The target is phosphotyrosine protein phosphatase from Flavobacteriia.

Target sequence, whose residues carry no prefix: MMSYNYLFICSANKDRSKTAEDYFSTQYPNLNFESAGTNKVICDQLGTNYITLKKIENAYKIFVMENKHRDAIQKTFGYQHYNKIIVLNIKDVYQYGSKDLIDVLEKNVQIDY

Starting antibody Fv, with heavy (H:) and light (L:) chains each numbered sequentially: VH: QVQLQESGPGLVAPSQSLSITCTVSGFSVSEYTVNWVRQPPGKGLEWLGMIRYNGNTNYNSALKSRLSISKDNSKSQVFLKMNSLHTDDTARYYCARGTSISIDYWGQGTTLTVSS VL: DIVLTQSPASLSASVGETVTITCRASGNVGKNMAWYQQKQGKSPQLLVYYVKNLEDGVPSRFSGSGSGTQYSLKINSLQPDDFGSYYCQHSLRFKMTFGGGTKLEIK

Here is the predicted structure of the unmutated complex.
Amino acid sequence: MMSYNYLFICSANKDRSKTAEDYFSTQYPNLNFESAGTNKVICDQLGTNYITLKKIENAYKIFVMENKHRDAIQKTFGYQHYNKIIVLNIKDVYQYGSKDLIDVLEKNVQIDY
Amino acid sequence: QVQLQESGPGLVAPSQSLSITCTVSGFSVSEYTVNWVRQPPGKGLEWLGMIRYNGNTNYNSALKSRLSISKDNSKSQVFLKMNSLHTDDTARYYCARGTSISIDYWGQGTTLTVSS
Amino acid sequence: DIVLTQSPASLSASVGETVTITCRASGNVGKNMAWYQQKQGKSPQLLVYYVKNLEDGVPSRFSGSGSGTQYSLKINSLQPDDFGSYYCQHSLRFKMTFGGGTKLEIK
Repeated sequence: MMSYNYLFICSANKDRSKTAEDYFSTQYPNLNFESAGTNKVICDQLGTNYITLKKIENAYKIFVMENKHRDAIQKTFGYQHYNKIIVLNIKDVYQYGSKDLIDVLEKNVQIDY
Repeated sequence: QVQLQESGPGLVAPSQSLSITCTVSGFSVSEYTVNWVRQPPGKGLEWLGMIRYNGNTNYNSALKSRLSISKDNSKSQVFLKMNSLHTDDTARYYCARGTSISIDYWGQGTTLTVSS
Repeated sequence: DIVLTQSPASLSASVGETVTITCRASGNVGKNMAWYQQKQGKSPQLLVYYVKNLEDGVPSRFSGSGSGTQYSLKINSLQPDDFGSYYCQHSLRFKMTFGGGTKLEIK
């Protein structure tokens, strides 16, 4: 039985949050990882996942890259999820799958295993 | 610049233990993962294990019972220990820096010969 | 544990040719595939990581591709400096596995 859903959030779900989902899924294959973006226009243009209430509610923890992503979740879905939102403070300067991004994710993301 | 240098005994008898020291410079072992990889003469690469930036270790499942990796952050050193040596353990042993997905800087390696 | 099978085990080619080396995984490894070059008497060097990301300083004539269980390293316009051994490598559960290697020889 799968016990934990983790959700990674950035704006476009292109580089930071998508890298996090893919990386942690391979390193913790018995856990569930998802990702989404907070900017619907950009997500629609790129074909990436926009945040949904279902993803937010199903998450055990929500890792957001920056404060603005937490603010976007709270603006869209209210403040009832604040206790499971963790801000990583990972700037939008990385490409998908870069070594530096993966290194920062490993060091800042705490997985309960 | 990033450098890793292995130092080991060179020749060891069967059933004895191996200790190899990896001394690094140009990066901190509290910030990066260090891997151990060996290569028997004329053969391919075999991953032995890693010690991550936070001290967590992972080992090749086939060798786990004989391996121990540790480090000393203040000395910039990583240590490989291997027990119950066989002649099949004859190889060049590398320490190498990486992340959890790849290994980007390699030491020159040190040769271990296991012979009676 | 995931086993990586490289093919071919050895390959001869001429300067200027394009060659492809393949790596088959016994299970899905996602994007955790890297490629290394090892010249005779030297330490391995990272060429490609995360399937297709070139390590800094690696010529663009090298490229990686693949997904699931099938991966390839392609070398366009082969140069004399490219001969040596090539290894694929994956990472899963914080453990690494190398393929058996492909020896690339110049005709």

All structures and binding effects described here come from computational prediction, not from laboratory measurement.

What happens to affinity when H:S102P/L:R93T/L:F94L is introduced? In the starting design, H:Ser102 in CDR-H3 grazes the target's Lys99, while in CDR-L3, L:Arg93 makes a backbone hydrogen bond to Gln27 and L:Phe94 rests against Glu106. Predicted affinity falls sharply, so the starting sequence remains the working design. The mutant cannot be placed reliably on the target. Proline may distort the heavy-chain loop, or the aromatic ring may be missed, but the three mutations cannot be judged separately.

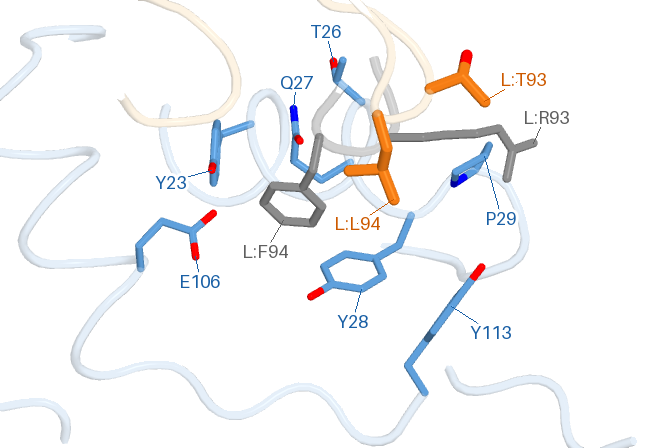
L:R93T/L:F94L near Gln27, Tyr28 and Glu106, with old side chains in gray, new ones in orange and target residues in blue. The close-ups each come from a single predicted structure, whose polar contacts are dashed; the text counts only contacts that most of the models share.

Is H:S100G/L:S91T deleterious to binding? H:Ser100 in CDR-H3 lies against Tyr23, and L:Ser91 in CDR-L3 just reaches Gln27. No, the pair is predicted to be neutral, and it is not kept. H:Gly100 trades the Tyr23 contact for a backbone hydrogen bond to Gln27, while L:Thr91 only brushes Thr26 and Gln27. Small gains and losses may cancel.

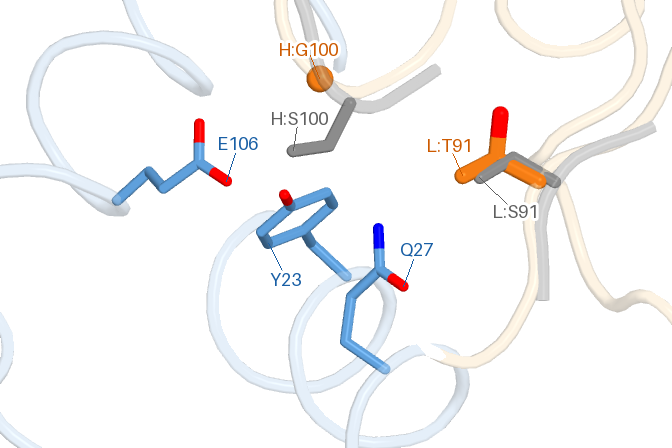
H:S100G/L:S91T with the target's Tyr23, Gln27 and Glu106.

Is complex formation favoured or disfavoured by H:R52Y? H:Arg52, in CDR-H2, makes only a glancing contact with Glu106. Formation is strongly disfavoured in the prediction, and arginine stays. No dependable pose emerges for the mutant. Tyrosine removes a positive charge beside an acidic residue, so the arginine may contribute more than its light contact suggests.

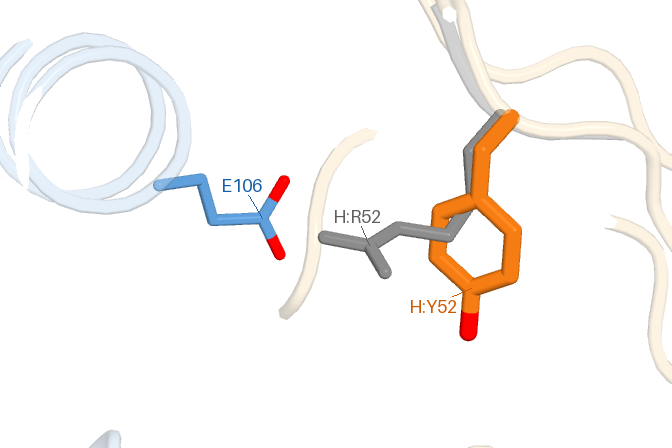
H:R52Y beside Glu106, with the mutant laid onto the working design's pose.

What is the expected effect of H:Y53S/H:S100R? H:Tyr53 in CDR-H2 leans on Lys107, and H:Ser100 on Tyr23. The pair is expected to diminish binding greatly and is dropped. The mutant's placement is too uncertain to read contacts from. Losing the ring against Lys107 could be costly, as could forcing a long, charged side chain into a serine's space.

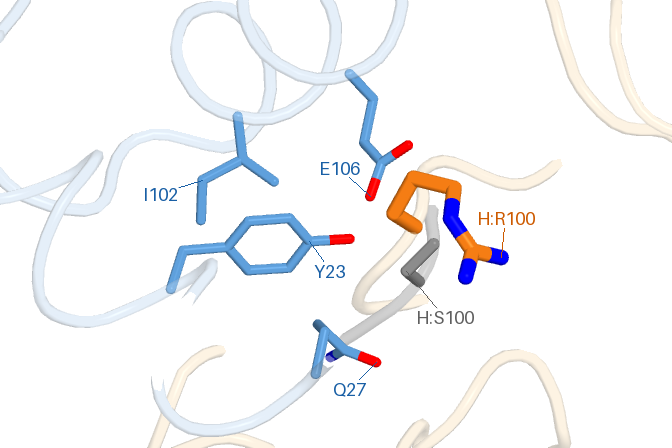
H:S100R among Tyr23, Gln27, Ile102 and Glu106.

Can H:S100P, which changes only that serine against Tyr23, out-bind the working design? Yes, it is predicted to, and it becomes the new working design. H:Pro100 keeps the Tyr23 contact and also meets Glu106, although L:Lys31 loses its hydrogen bond to Tyr96. Proline's compact ring offers nonpolar surface and restricts the backbone, so it may both fill the site and steady CDR-H3.

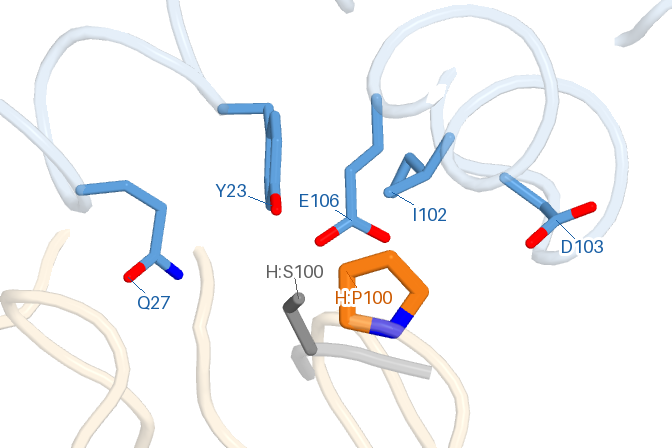
H:S100P with Tyr23, Ile102 and Glu106 nearby.

Is L:S91G/L:R93Q likely to hurt the interaction? L:Ser91 now hydrogen-bonds to Gln27, while L:Arg93 uses its backbone to bond with Gln27 and the backbone of Thr26, and also touches Pro29. No, the model suggests it should help, and both mutations are carried forward. L:Gln93 keeps all those contacts, and L:Gly91 merely skims Gln27. The contacts do not explain the gain, though they illustrate how backbone hydrogen bonds can survive a change of side chain.

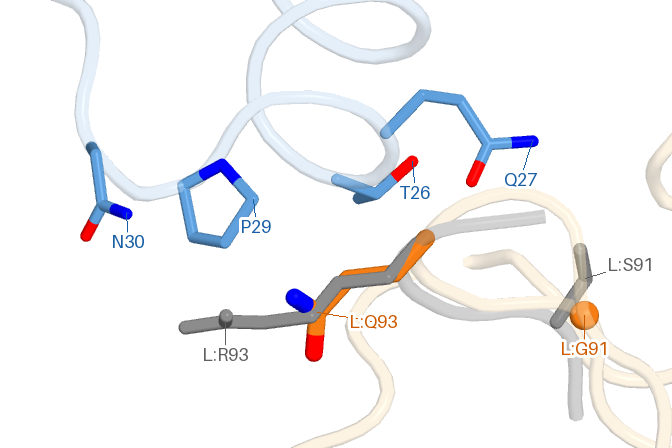
L:S91G/L:R93Q alongside Thr26, Gln27 and Pro29.

What happens to affinity with L:Y49W? L:Tyr49 is a framework residue that sits against Ser98 and Lys99. Computed affinity drops steeply, and the tyrosine is retained. The model finds no trustworthy arrangement for this complex. Both residues are aromatic, but tryptophan's larger double ring may not fit where the target's loop runs into a helix.

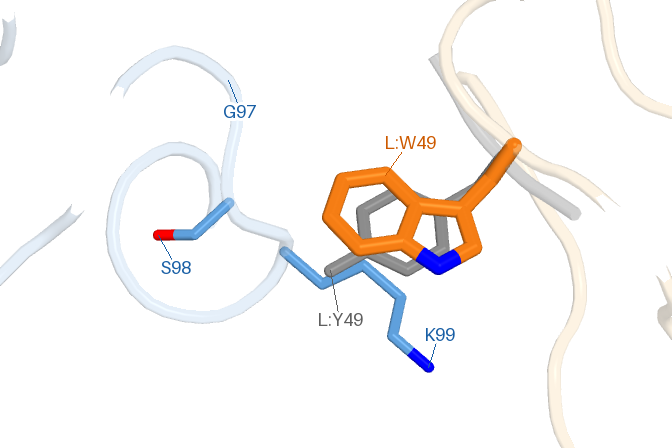
L:Y49W next to Gly97, Ser98 and Lys99.

Is L:L92V deleterious to binding? This CDR-L3 leucine packs against Thr26. No, it is predicted to be advantageous, and valine joins the working design. L:Val92 touches Thr26 and Gln27 only lightly, and H:Pro100 loses its contact with Tyr23, so added packing does not account for the result. One possibility is that a shorter, beta-branched side chain suits the loop's shape.

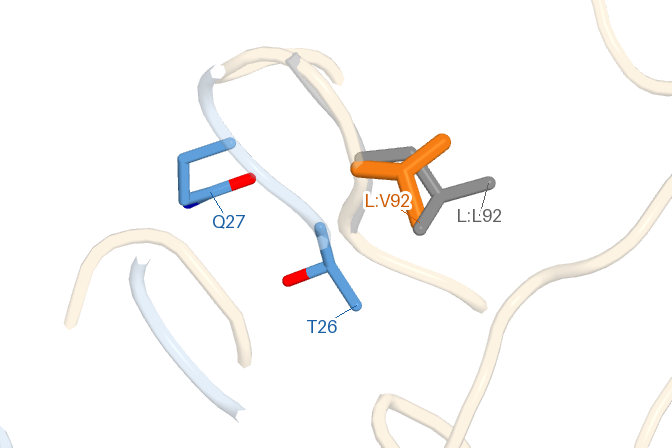
L:L92V beside Thr26 and Gln27.

Is complex formation favoured or disfavoured by H:T99L? H:Thr99 in CDR-H3 currently contacts Ile102. Neither: modelled formation is essentially unaffected, and the mutation is set aside. Leucine lies against Lys99 and Asp103 instead. H:Pro100 picks up Tyr23 and Ile102, and the backbone of H:Glu31 bonds to Lys107, but packing is lost between H:Tyr32 and Asp103, H:Tyr53 and Glu106, and H:Asp104 and Lys99. The interface appears to be rearranged for no net benefit.

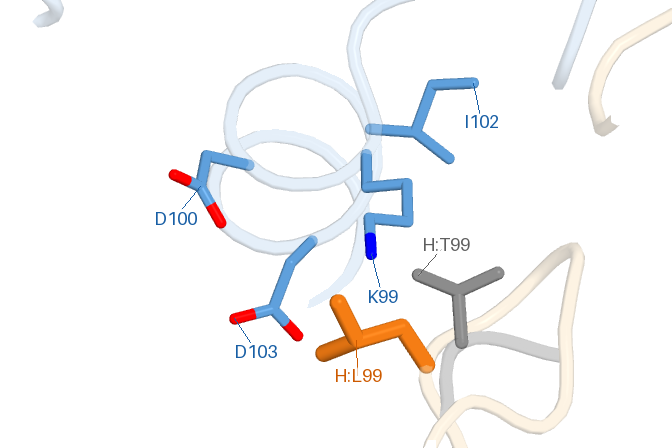
H:T99L facing Lys99, Ile102 and Asp103.

What effect should we expect from H:R52E? In the working design, H:Arg52 now forms a salt bridge with Glu106. The mutation is expected to weaken binding severely and is rejected. H:Glu52 has no stable contact with the target, the pose shifts, and H:Tyr32, H:Tyr53 and H:Thr99 lose their packing against Asp103, Glu106 and Ile102, respectively. Attraction has probably become repulsion, which, together with the tyrosine result, argues for a positive charge here.

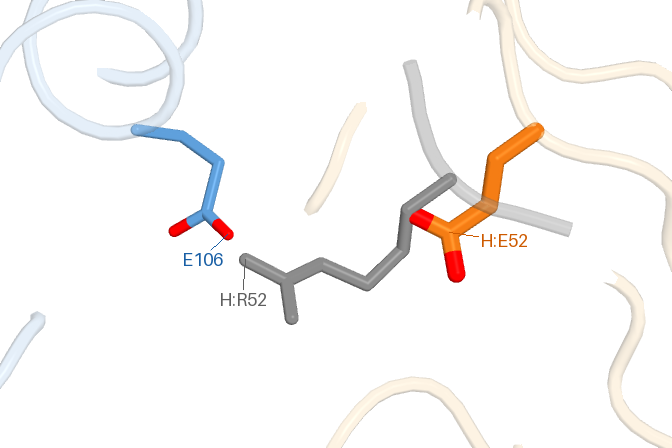
H:R52E and the target's Glu106.

Can H:Y32I/H:D104N out-bind the working design? H:Tyr32 in CDR-H1 rests on Asp103, and H:Asp104 in CDR-H3 both packs against Lys99 and forms a salt bridge with it. No, it is predicted to fall short, and neither mutation is kept. H:Ile32 makes no lasting contact, and H:Asn104 touches Lys99 without pairing charges. H:Pro100 moves from Glu106 to Gln27, and new links, including a salt bridge from H:Arg97 to Asp103, do not compensate. The missing ring, the missing charge or both may be responsible.

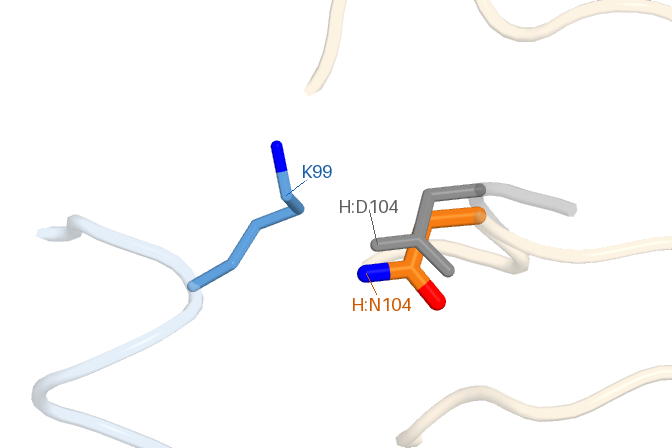
H:D104N beside Lys99.

Is H:Y53G/L:Y50F/L:F94G likely to hurt the interaction? H:Tyr53 covers Glu106 and Lys107, and L:Tyr50 in CDR-L2 meets Tyr96, Gly97 and Ile102. L:Phe94 lies on Gln27 and Tyr28, with a backbone hydrogen bond to Gln27. Yes, it is predicted to hurt badly, and the mutant is discarded. H:Gly53 loses hold of the target, and L:Gly94 keeps only the backbone bond. L:Phe50 retains its contacts and adds Tyr23, while L:Lys31 moves from Tyr96 to Asp22. The glycines are the likelier culprits, since they remove packing surface and loosen loops, but neither is tested alone.

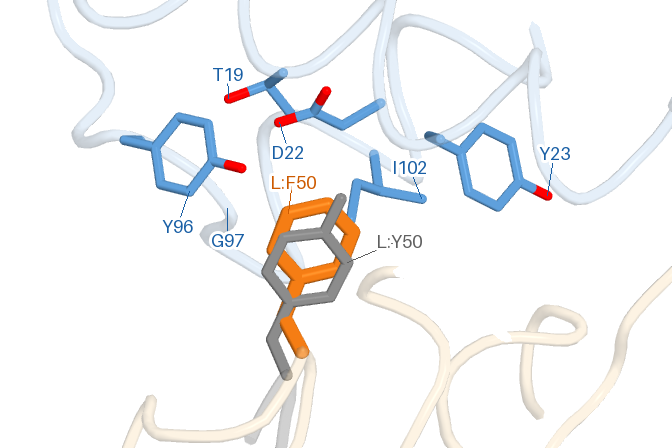
L:Y50F among Tyr23, Tyr96, Gly97 and Ile102.

What happens to affinity when L:E55W is introduced? L:Glu55 in CDR-L2 forms a salt bridge with Lys99. Predicted affinity falls, so glutamate stays. Tryptophan packs against the lysine in place of the bridge. Hydrogen bonds appear from L:Tyr49 to the Lys99 backbone and from the L:Gly91 backbone to Gln27, while H:Tyr32 leaves Asp103. These contacts do not settle the cause, but a bulky ring may be awkward in the crowded surroundings of Lys99.

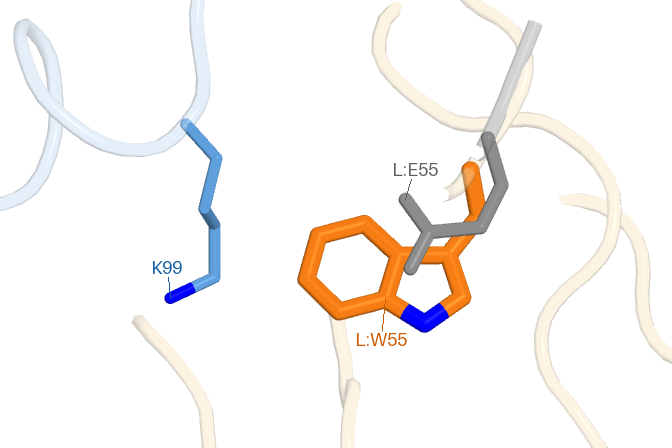
L:E55W next to Lys99.

Is L:F94H deleterious to binding? The phenylalanine packs against Gln27 and Tyr28 and bonds to Gln27 through its backbone. Yes, it is computed to be deleterious and is not adopted. Histidine keeps the packing partners but exchanges the backbone bond for a hydrogen bond to Glu106. In the heavy chain, H:Glu31 and H:Pro100 gain contacts while H:Tyr32, H:Tyr53 and H:Thr99 lose some. The site may prefer a nonpolar ring, since a polar group must give up water to make its new bond.

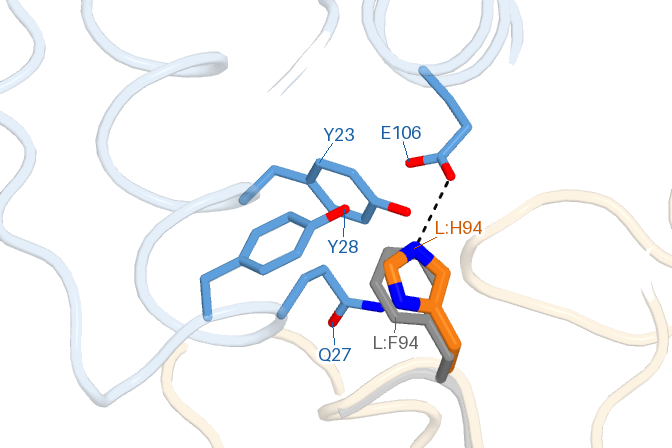
L:F94H with Gln27, Tyr28 and Glu106.

Is complex formation favoured or disfavoured by H:Y53W/H:T99L/H:S102L? H:Tyr53 lies against Glu106 and Lys107, H:Thr99 contacts Ile102, and H:Ser102 only grazes Lys99. Formation is predicted to be favoured, and all three mutations enter the working design. H:Trp53 rests on Lys107, H:Leu99 spans Lys99, Ile102 and Asp103, and H:Leu102 presses against Lys99. Hydrogen bonds form from the H:Glu31 backbone to Lys107, L:Asn32 to Gln27 and L:Tyr50 to the Tyr23 backbone, although H:Tyr32, H:Ile101 and H:Asp104 lose some packing. Lysine has a long hydrocarbon stem, which larger nonpolar residues can plausibly cover better. Since H:T99L alone is neutral, the gain probably needs at least one of its companions.

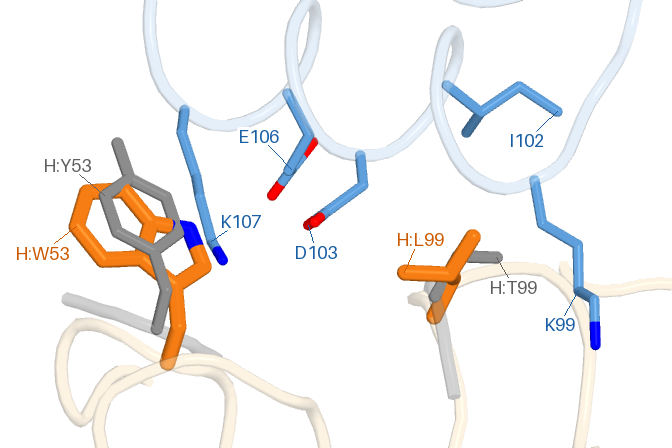
H:Y53W/H:T99L along Lys99, Ile102, Asp103, Glu106 and Lys107.

What is the expected effect of L:E55S, which replaces the light-chain glutamate paired with Lys99? It is expected to have essentially no effect on binding, and the working design is unchanged. Serine makes no consistent contact with the target. This salt bridge therefore seems dispensable, perhaps because H:Asp104 also pairs with Lys99. The earlier loss with tryptophan more likely reflects its bulk than the missing charge.

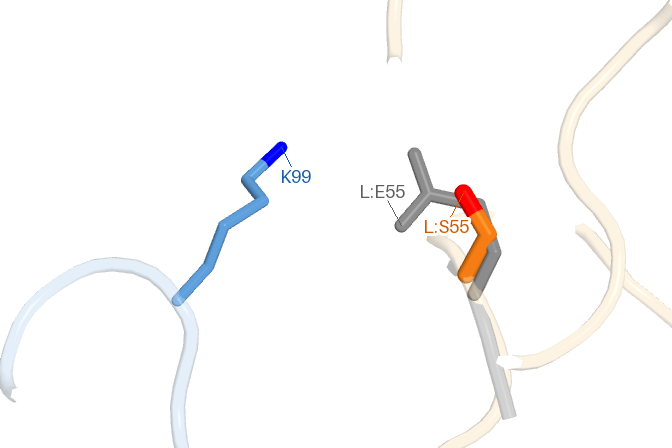
L:E55S and the target's Lys99.

Can H:R52K/L:G91S/L:F94Y out-bind the working design? H:Arg52 pairs with Glu106, the L:Gly91 backbone bonds to Gln27, and L:Phe94 sits on Gln27 and Tyr28. No, its predicted binding is weaker, and it is not kept. H:Lys52 preserves the salt bridge, L:Ser91 scarcely reaches Gln27, and L:Tyr94 adds hydrogen bonds to Gln27, Tyr28 and Glu106. Among other shifts, L:Asn32 and L:Tyr50 lose their bonds to Gln27 and Tyr23. No single mutation can be blamed, though as with histidine, a more polar ring at L:94 accompanies a poorer result.

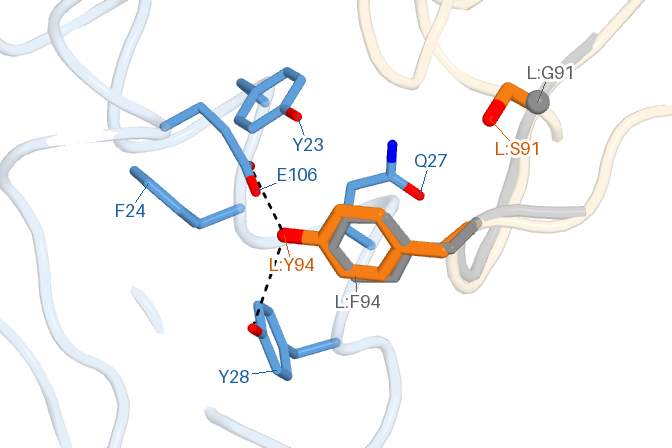
L:G91S/L:F94Y near Gln27, Tyr28 and Glu106.

The best design overall carries H:Y53W/H:T99L/H:S100P/H:S102L and L:S91G/L:L92V/L:R93Q. It is predicted to bind far better than the start, and its interface is modelled with confidence.

Final sequence: VH: QVQLQESGPGLVAPSQSLSITCTVSGFSVSEYTVNWVRQPPGKGLEWLGMIRWNGNTNYNSALKSRLSISKDNSKSQVFLKMNSLHTDDTARYYCARGLPILIDYWGQGTTLTVSS VL: DIVLTQSPASLSASVGETVTITCRASGNVGKNMAWYQQKQGKSPQLLVYYVKNLEDGVPSRFSGSGSGTQYSLKINSLQPDDFGSYYCQHGVQFKMTFGGGTKLEIK

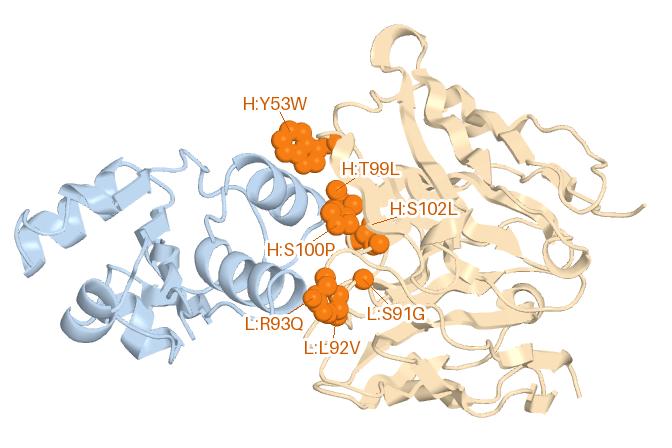
The whole final complex, with the target in pale blue, the binder in pale orange and side chains that differ from the start as orange spheres.

Along the target helix running from Lys99 to Lys107, the predictions favour nonpolar packing combined with selected charge pairs. That means arginine at H:52 facing Glu106, proline at H:100 and, as a group, tryptophan at H:53 with leucines at H:99 and H:102. Around Lys99, they support keeping L:Tyr49 and probably H:Asp104, whereas L:55 accepts glutamate or serine. L:Lys31, L:Tyr50 and L:Asn53 hold the neighbouring loop at Tyr96 and Gly97, though none is tested alone.

On the stretch from Tyr23 to Pro29, H:Ile101 covers Tyr23 and L:Asn32 bonds to Thr26 and Gln27. Here the predictions favour a trimmed CDR-L3, with L:Gly91 and L:Gln93 together, valine at L:92 and a plain phenylalanine ring at L:94.

They argue against tyrosine or an acidic residue at H:52, tryptophan at L:49 or L:55, and combinations that strip the aromatic rings from H:53 or L:94. They also give no reason to make L:94 polar for the sake of extra hydrogen bonds.